A leucine on a strand of an archaeal HAD family hydrolase lies at the heart of this site, where a 65-residue minibinder docks. All structures and binding effects described here are computed, and none has been measured.

Target sequence: MKQKIPTVKKPTRRSAAVVDFDNTLFFTDECTIMASKSIYGRRMPVEEIRSLPKPEKHRIYRLGFEKYHSKSRPNTFIIRKLKKSDAELILLTARTKEDSKTIMSLIASSGLEFDRLIFRPKKYLFGHDEEWKLGVLSKISKKYDDIEFYEDKIENIMHAKSGLPDQKIKYFRVSGASINRV

Starting binder: MNFKEYPINDDLALYVFPSGRYVLVYFDDGADPMPTVRVDPDGNIVIYDDDDDSDFVRVLKTISL

Modelled complex:
């Protein structure tokens, strides 16, 4: 239904910070490792877990948040940076709807206030995260003048940068306390 | 968590907290994950899709608090 909306004045310049969850906003590897112990009888290294077929990875990640989310720890370095920012905060995560309440609770505990939370759709559950994230980031870029994109996985950053070479997007790799422009 | 959920469609919900703060939550690929959220002069929350060069918008939901 199309209609003319009475206008509330917009800011003249809009900025967004698009932020990943796992190992960006919160360190979640221990949740995942404990879930692997519960499922496979041993603490699997994170790199071994990442090599598993996608259905098995999904099962581990889901159990990790279901049972072990209390082992997540906030990345206070990026949280402090984001608290000082005037940008609208947008979560863009490969986690699905089933984890949404846990993620909202963890974000609330950090004291950050996000404007949007974007979870991976069910129909892309076993698809390519980097392709889906690029598509979402492209839509975000049409609505903001300045964008910061925070990710821990260099392949997600390089995929997004290659597909959106526009200078309005700044790409940051987060590795623990390190937040480096790519 | 203490919030009220306002479903917009199968893919979107607005979560409103007691403080009046709100968060747009996207779950599925059926809708544009970037609709605009505005508070109109009467205090209602209006969620809509923009056209780039139009004064007209597609209203997805209006929420009276």
């Amino acid at each position: 239904m199309k209609q003319k909306i009475p206008t509330v004045k917009k800011p003249t310049r809009r900025s967004a910070a698009v932020v990943d969850f796992d190992n960006t906003l919160f360190f979640t590897d221990e949740c995942t490792i404990m879930a692997s112990k519960s499922i496979y009888g041993r603490r699997m290294p994170v790199e071994e877990i990442r090599s598993l077929p996608k259905p098995e990875k999904h099962r581990i990640y889901r159990l990790g948040f279901e049972k072990y989310h209390s082992k997540s720890r906030p990345n206070t370095f990026i949280i402090r940076k984001l608290k000082k920012s005037d940008a609208e905060l947008i979560l863009l995560t490969a986690r699905t709807k089933e984890d949404s309440k846990t993620i909202m609770s963890l974000i609330a505990s950090s004291g950050l206030e996000f404007d949007r939370l974007i979870f991976r759709p069910k129909k892309y559950l076993f698809g390519h995260d980097e392709e889906w994230k690029l598509g979402v980031l492209s839509k975000i870029s049409k609505k903001y003048d300045d964008i910061e994109f925070y990710e821990d996985k260099i392949e997600n950053i390089m995929h997004a940068k290659s597909g959106l070479p526009d200078q309005k997007i700044k790409y940051f790799r987060v590795s623990g306390a390190s937040i480096n422009r790519v | 968590m203490n919030f009220k959920e306002y479903p917009i469609n199968d893919d979107l919900a607005l979560y409103v907290f007691p403080s009046g703060r709100y968060v747009l939550v996207y779950f599925d690929d059926g809708a544009d994950p970037m609709p605009t959220v505005r508070v109109d002069p009467d205090g209602n929350i209006v969620i809509y899709d923009d056209d780039d060069d139009s004064d007209f918008v597609r209203v997805l939901k209006t929420i009276s608090l």

That leucine is L117. The binder's third strand pairs with the target backbone at D115, L117 and F119. Nearby binder side chains reach the target helix carrying M104, while a later binder loop runs along the target's N-terminal tail. Each round edits one residue of the working design, the best binder so far.

As a result of T36M, predicted affinity holds. The threonine, on the fourth strand, only grazes target R116 and K143. Methionine reaches target R14, but binder M34 loses a backbone hydrogen bond to target K143, so the changes may cancel. T36 stays.

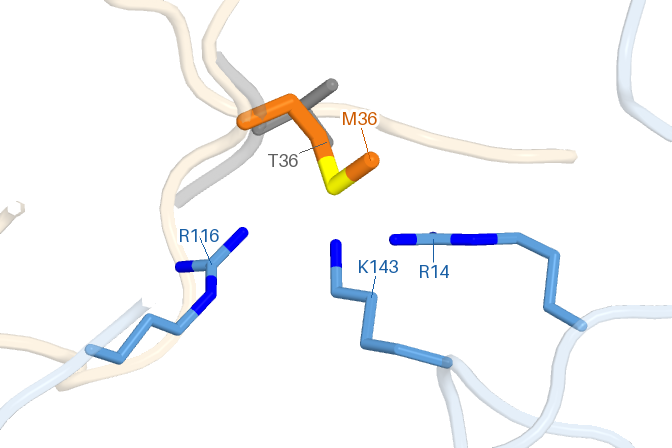
T36M near target R14, R116 and K143, with the old side chain gray, the new one orange and target residues blue. Here and below, any dashes link polar atoms that lie close in one sampled model; some don't hold up in repeat predictions, and the text doesn't count them.

V23H seems to hurt predicted binding badly. The valine rests against target D115, R116 and L117, and with histidine no reliable pose emerges. A bulky polar ring probably fits poorly beside the paired strands, so valine remains.

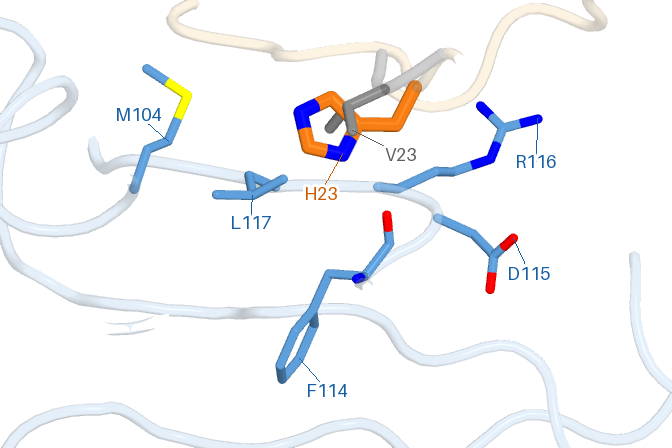
V23H with target M104 and F114 through L117.

The D29H variant is predicted to bind about as well as the working design. The loop aspartate forms a salt bridge with target K123 and a hydrogen bond to Y124. Histidine trades these for contact with target V136 and a hydrogen bond to W132, apparently an even exchange. The edit is set aside.

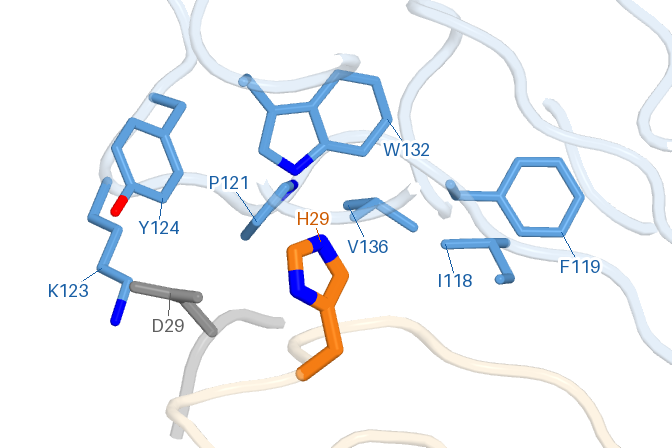
D29H among target P121, K123, Y124, W132 and V136.

The R21E variant is expected to bind far more weakly. The arginine forms a salt bridge with target E113, whereas glutamate would bring like charges together. The variant has no dependable pose, so repulsion is only a likely explanation. R21 stays.

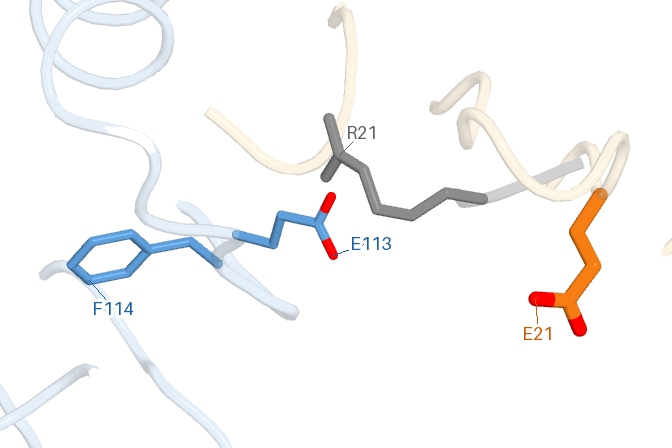
R21E, overlaid on the earlier pose, beside target E113 and F114.

The predicted outcome of Y15W is a large gain in binding. On the second strand, tyrosine contacts only target M104. Tryptophan spreads across target S100, K101, M104 and L117, and binder F17 now meets M104 too. The broader ring plausibly buries more nonpolar surface between the target's helix and strand. Y15W enters the working design.

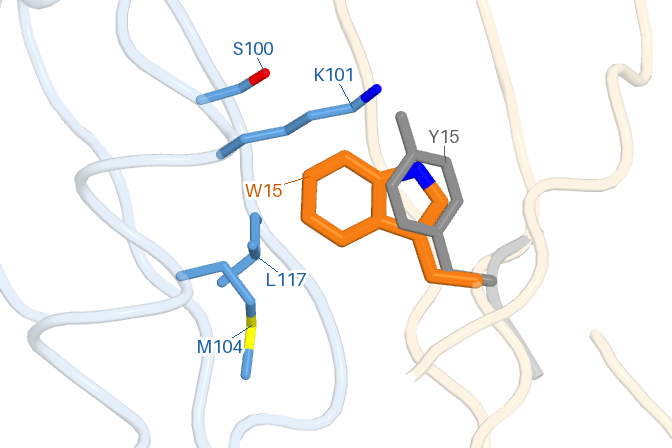
Y15W with target S100, K101, M104 and L117.

With D29L, computed affinity increases. The aspartate lies against target P121 and pairs with K123. Leucine instead settles against target I118 and K139, whose long stem can support a hydrocarbon, while binder D28 takes up the bridge to K123. The loop may thus gain nonpolar contact without sacrificing a charge pair. The working design now carries Y15W+D29L.

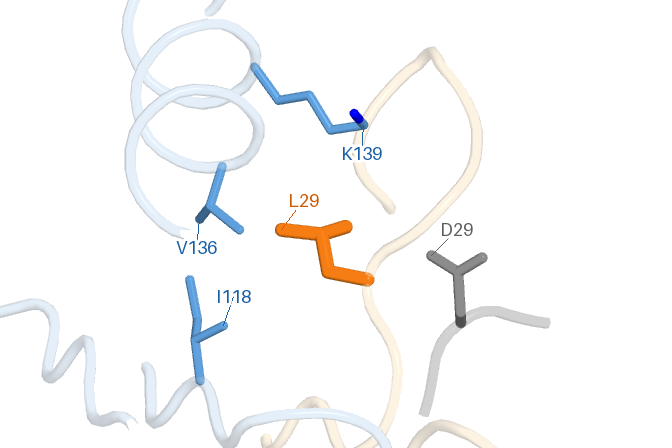
D29L near target I118, V136 and K139, with the old binder overlaid on the new pose.

P35A appears to hurt binding in the prediction. Proline only brushes target R116, and alanine makes a backbone hydrogen bond to it. However, binder T36 loses its own bond to that arginine, and binder D32 loses its salt bridge with target K142. Proline may help by stiffening the loop, and it is retained.

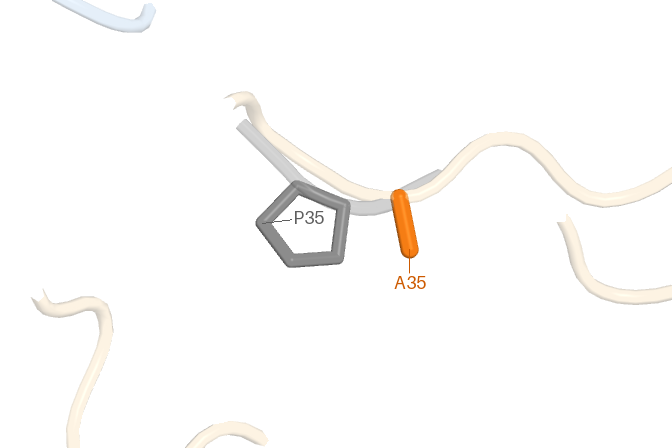
P35A, with no target residue close enough to draw.

The D52P variant binds worse in the model. The loop aspartate bridges target R14 and K143, while proline keeps no lasting contact. Binder D50 picks up a bridge to K143, but that seems not to replace an acid placed between these basic residues. The edit is dropped.

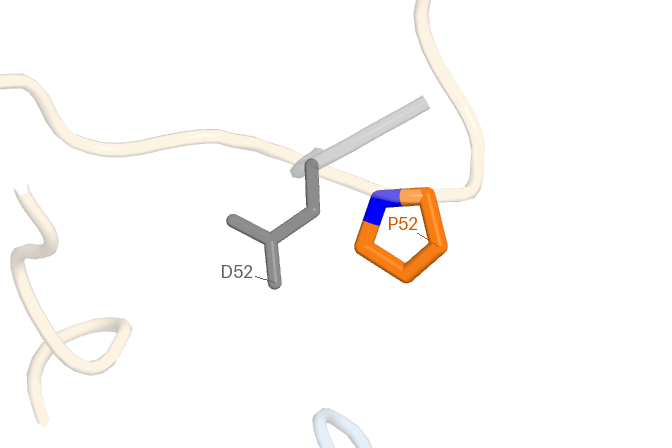
D52P, with the old binder overlaid on the new pose and no target residue near enough to show.

The V57M variant should, by prediction, bind much more weakly than the working design. Valine pairs its backbone with target Q3 and leans on I5. Methionine pairs with target V8 instead and touches K10. The longer side chain seems to shift how the tail lines up with the binder, and V57 stays.

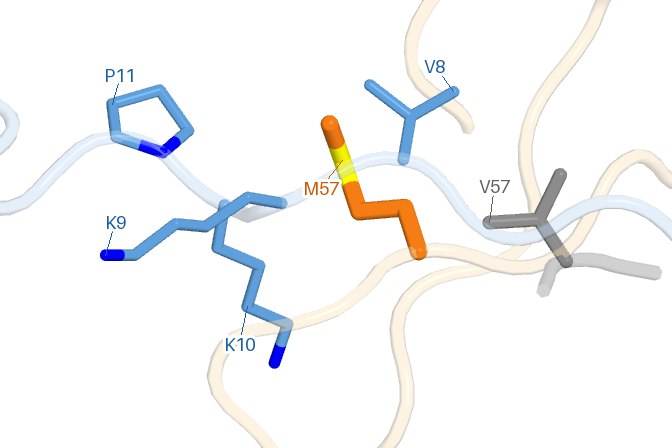
V57M beside target V8 through P11, with the old binder overlaid on the new pose.

The computed outcome of D28A is a loss of binding. Alanine preserves the contact with target P121 but cannot form the salt bridge to K123. With leucine at binder position 29, no neighboring acid takes over, which may explain the cost. D28 remains.

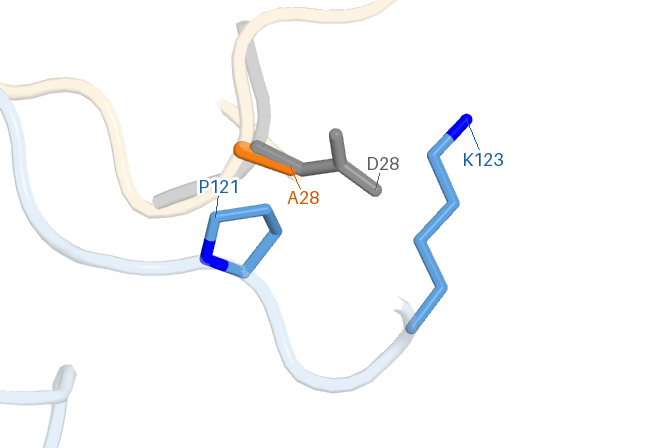
D28A next to target P121 and K123.

As a result of L24Q, predicted affinity falls sharply. Both residues pair through the backbone with target D115 and L117, and glutamine even adds a hydrogen bond to R116, although binder T36 loses its bond there. These contacts do not explain so large a drop. Perhaps leucine supports the binder's own fold; it stays in place.

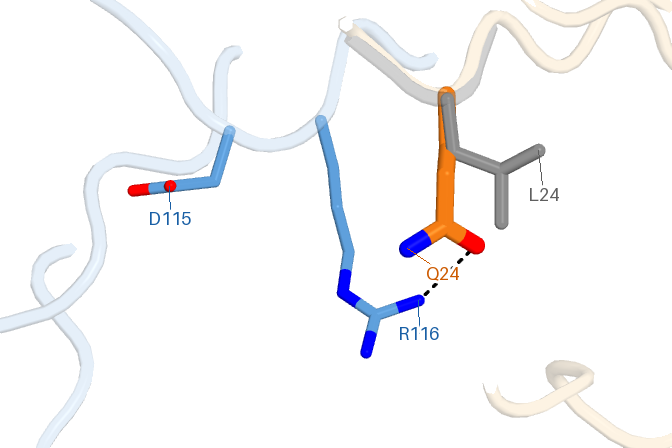
L24Q alongside target D115 and R116.

V46M seems to weaken predicted binding. Both side chains touch target I5 from the fifth strand, but with methionine, binder R38 loses its hold on the I5 backbone and on T7. The extra length may unsettle the tail, though the R38 backbone bond also disappears after several unrelated edits. Valine is kept.

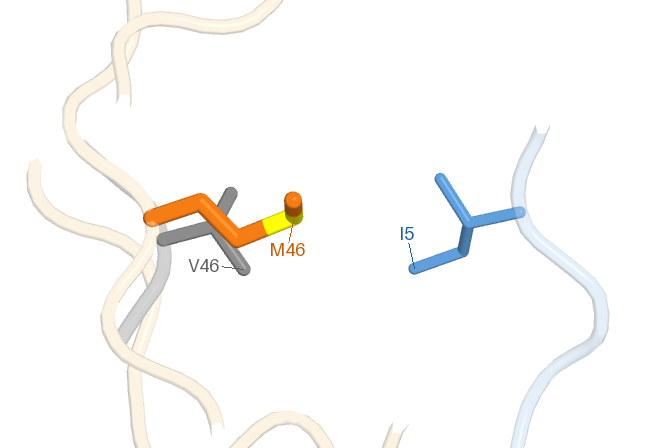
V46M against target I5.

The Y26R variant is modelled as a far poorer binder. Tyrosine lies across target R116 and I118 and hydrogen-bonds to R116. Arginine keeps the strand pairing and the I118 contact but loses R116, and binder L29 leaves target I118 and K139. A positive charge is probably unwelcome on this already basic face, so Y26 stays.

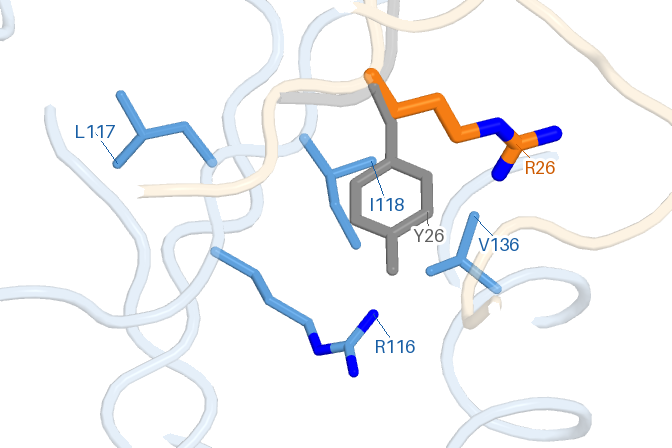
Y26R with target R116, L117, I118 and V136.

The D40L variant is expected to bind on par with the working design. Aspartate only skims target I5 and V8, and leucine likewise skims I5 and P6. Added hydrophobicity presumably achieves little when so little is buried. The edit is not adopted.

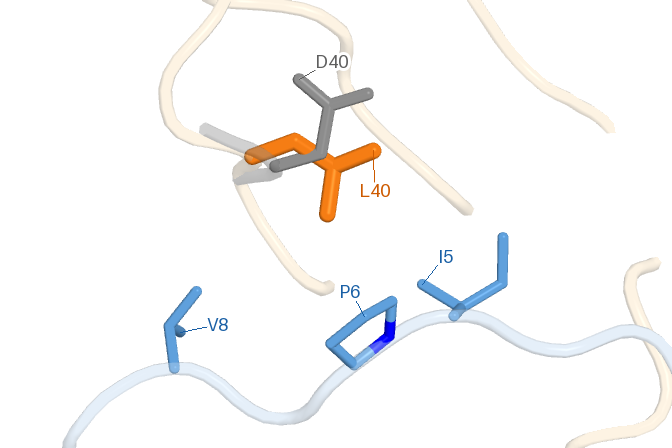
D40L near target I5, P6 and V8.

The predicted outcome of D55S is weaker binding. The loop aspartate pairs with the backbone of target I5, touches P6 and hydrogen-bonds to T7. Serine holds none of these steadily, suggesting that the carboxylate helps pin the tail in place. D55 remains.

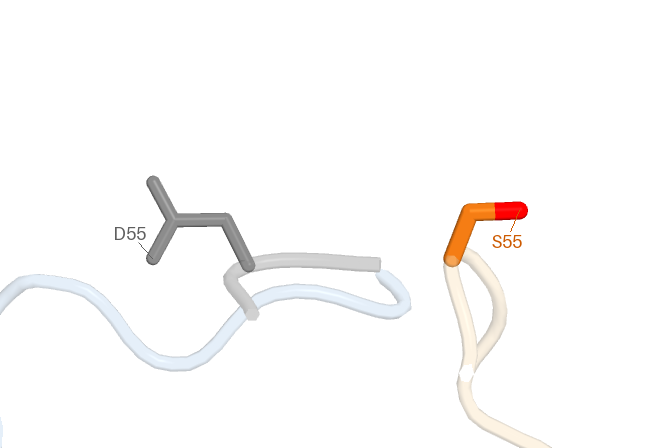
D55S, with the old binder overlaid on the new pose and no target residue within drawing range.

With V57L, modelled affinity decreases. Leucine keeps valine's backbone pairing with target Q3 and its contact with I5, so the contacts offer no clear cause. Taken with V57M, the result suggests a preference for a short, beta-branched side chain. Valine stays.

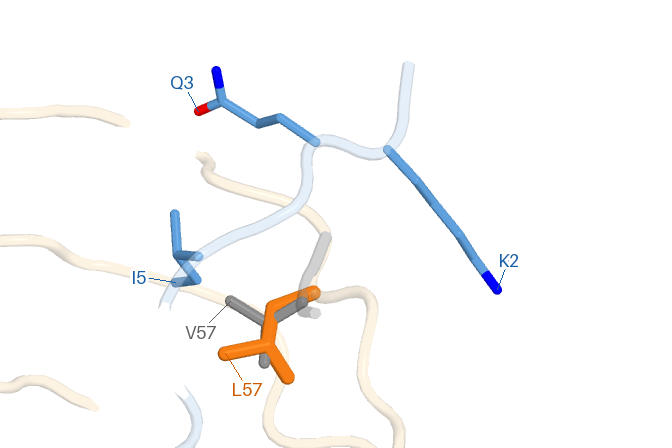
V57L beside target K2, Q3 and I5.

V23I looks neutral for predicted binding. Isoleucine retains valine's contacts with target R116 and L117 and also reaches M104. Unlike histidine, it remains nonpolar and beta-branched, which probably explains why it is tolerated. The working design is unchanged.

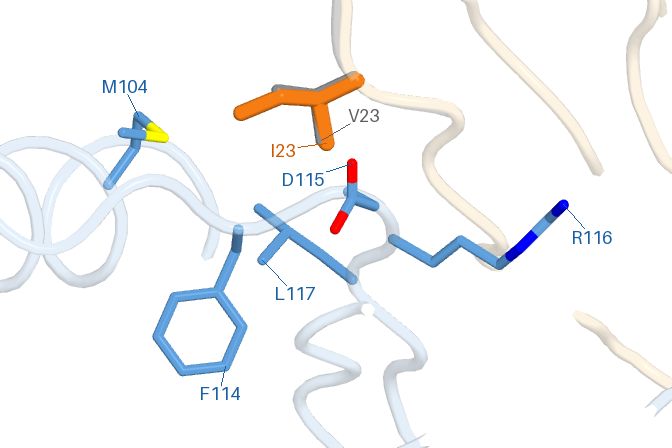
V23I with target M104 and F114 through L117.

The best design overall is Y15W+D29L, predicted to bind far better than the starting binder, with a confidently modelled interface.

Final binder: MNFKEYPINDDLALWVFPSGRYVLVYFDLGADPMPTVRVDPDGNIVIYDDDDDSDFVRVLKTISL

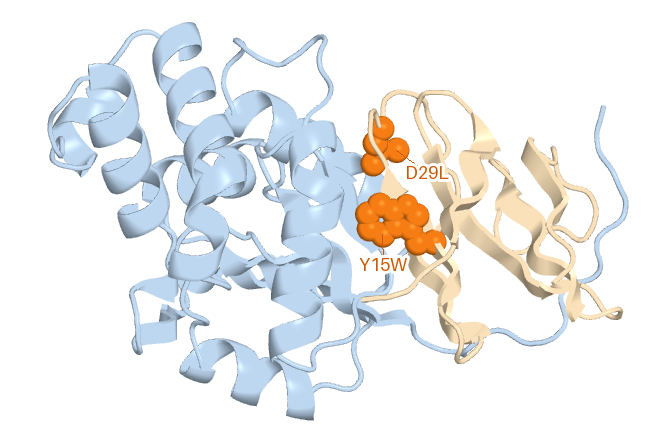
The final complex, with the target pale blue, the binder pale orange and the side chains changed from the start as orange spheres.

The predictions favor a binder that pairs with target D115 through F119 and covers the nonpolar surface on either side. That means tryptophan at binder position 15 over target M104 and L117, valine or isoleucine at 23, leucine at 24, tyrosine at 26 across target R116 and I118, and leucine at 29 against target I118 and K139. Around this center they favor complementary charges, with binder R21 facing target E113, binder D28 facing target K123, and binder D52 between target R14 and K143. The target's tail is best held by binder D55 and compact valines at 46 and 57, and proline is preferred at 35.

The predictions argue against polar replacements at binder positions 23 and 24, an acid at 21, arginine at 26, longer side chains at 46 and 57, and removing the acids at 28, 52 and 55. The larger nonpolar residues tried at 36 and 40, on the margin of the interface, bring no predicted benefit.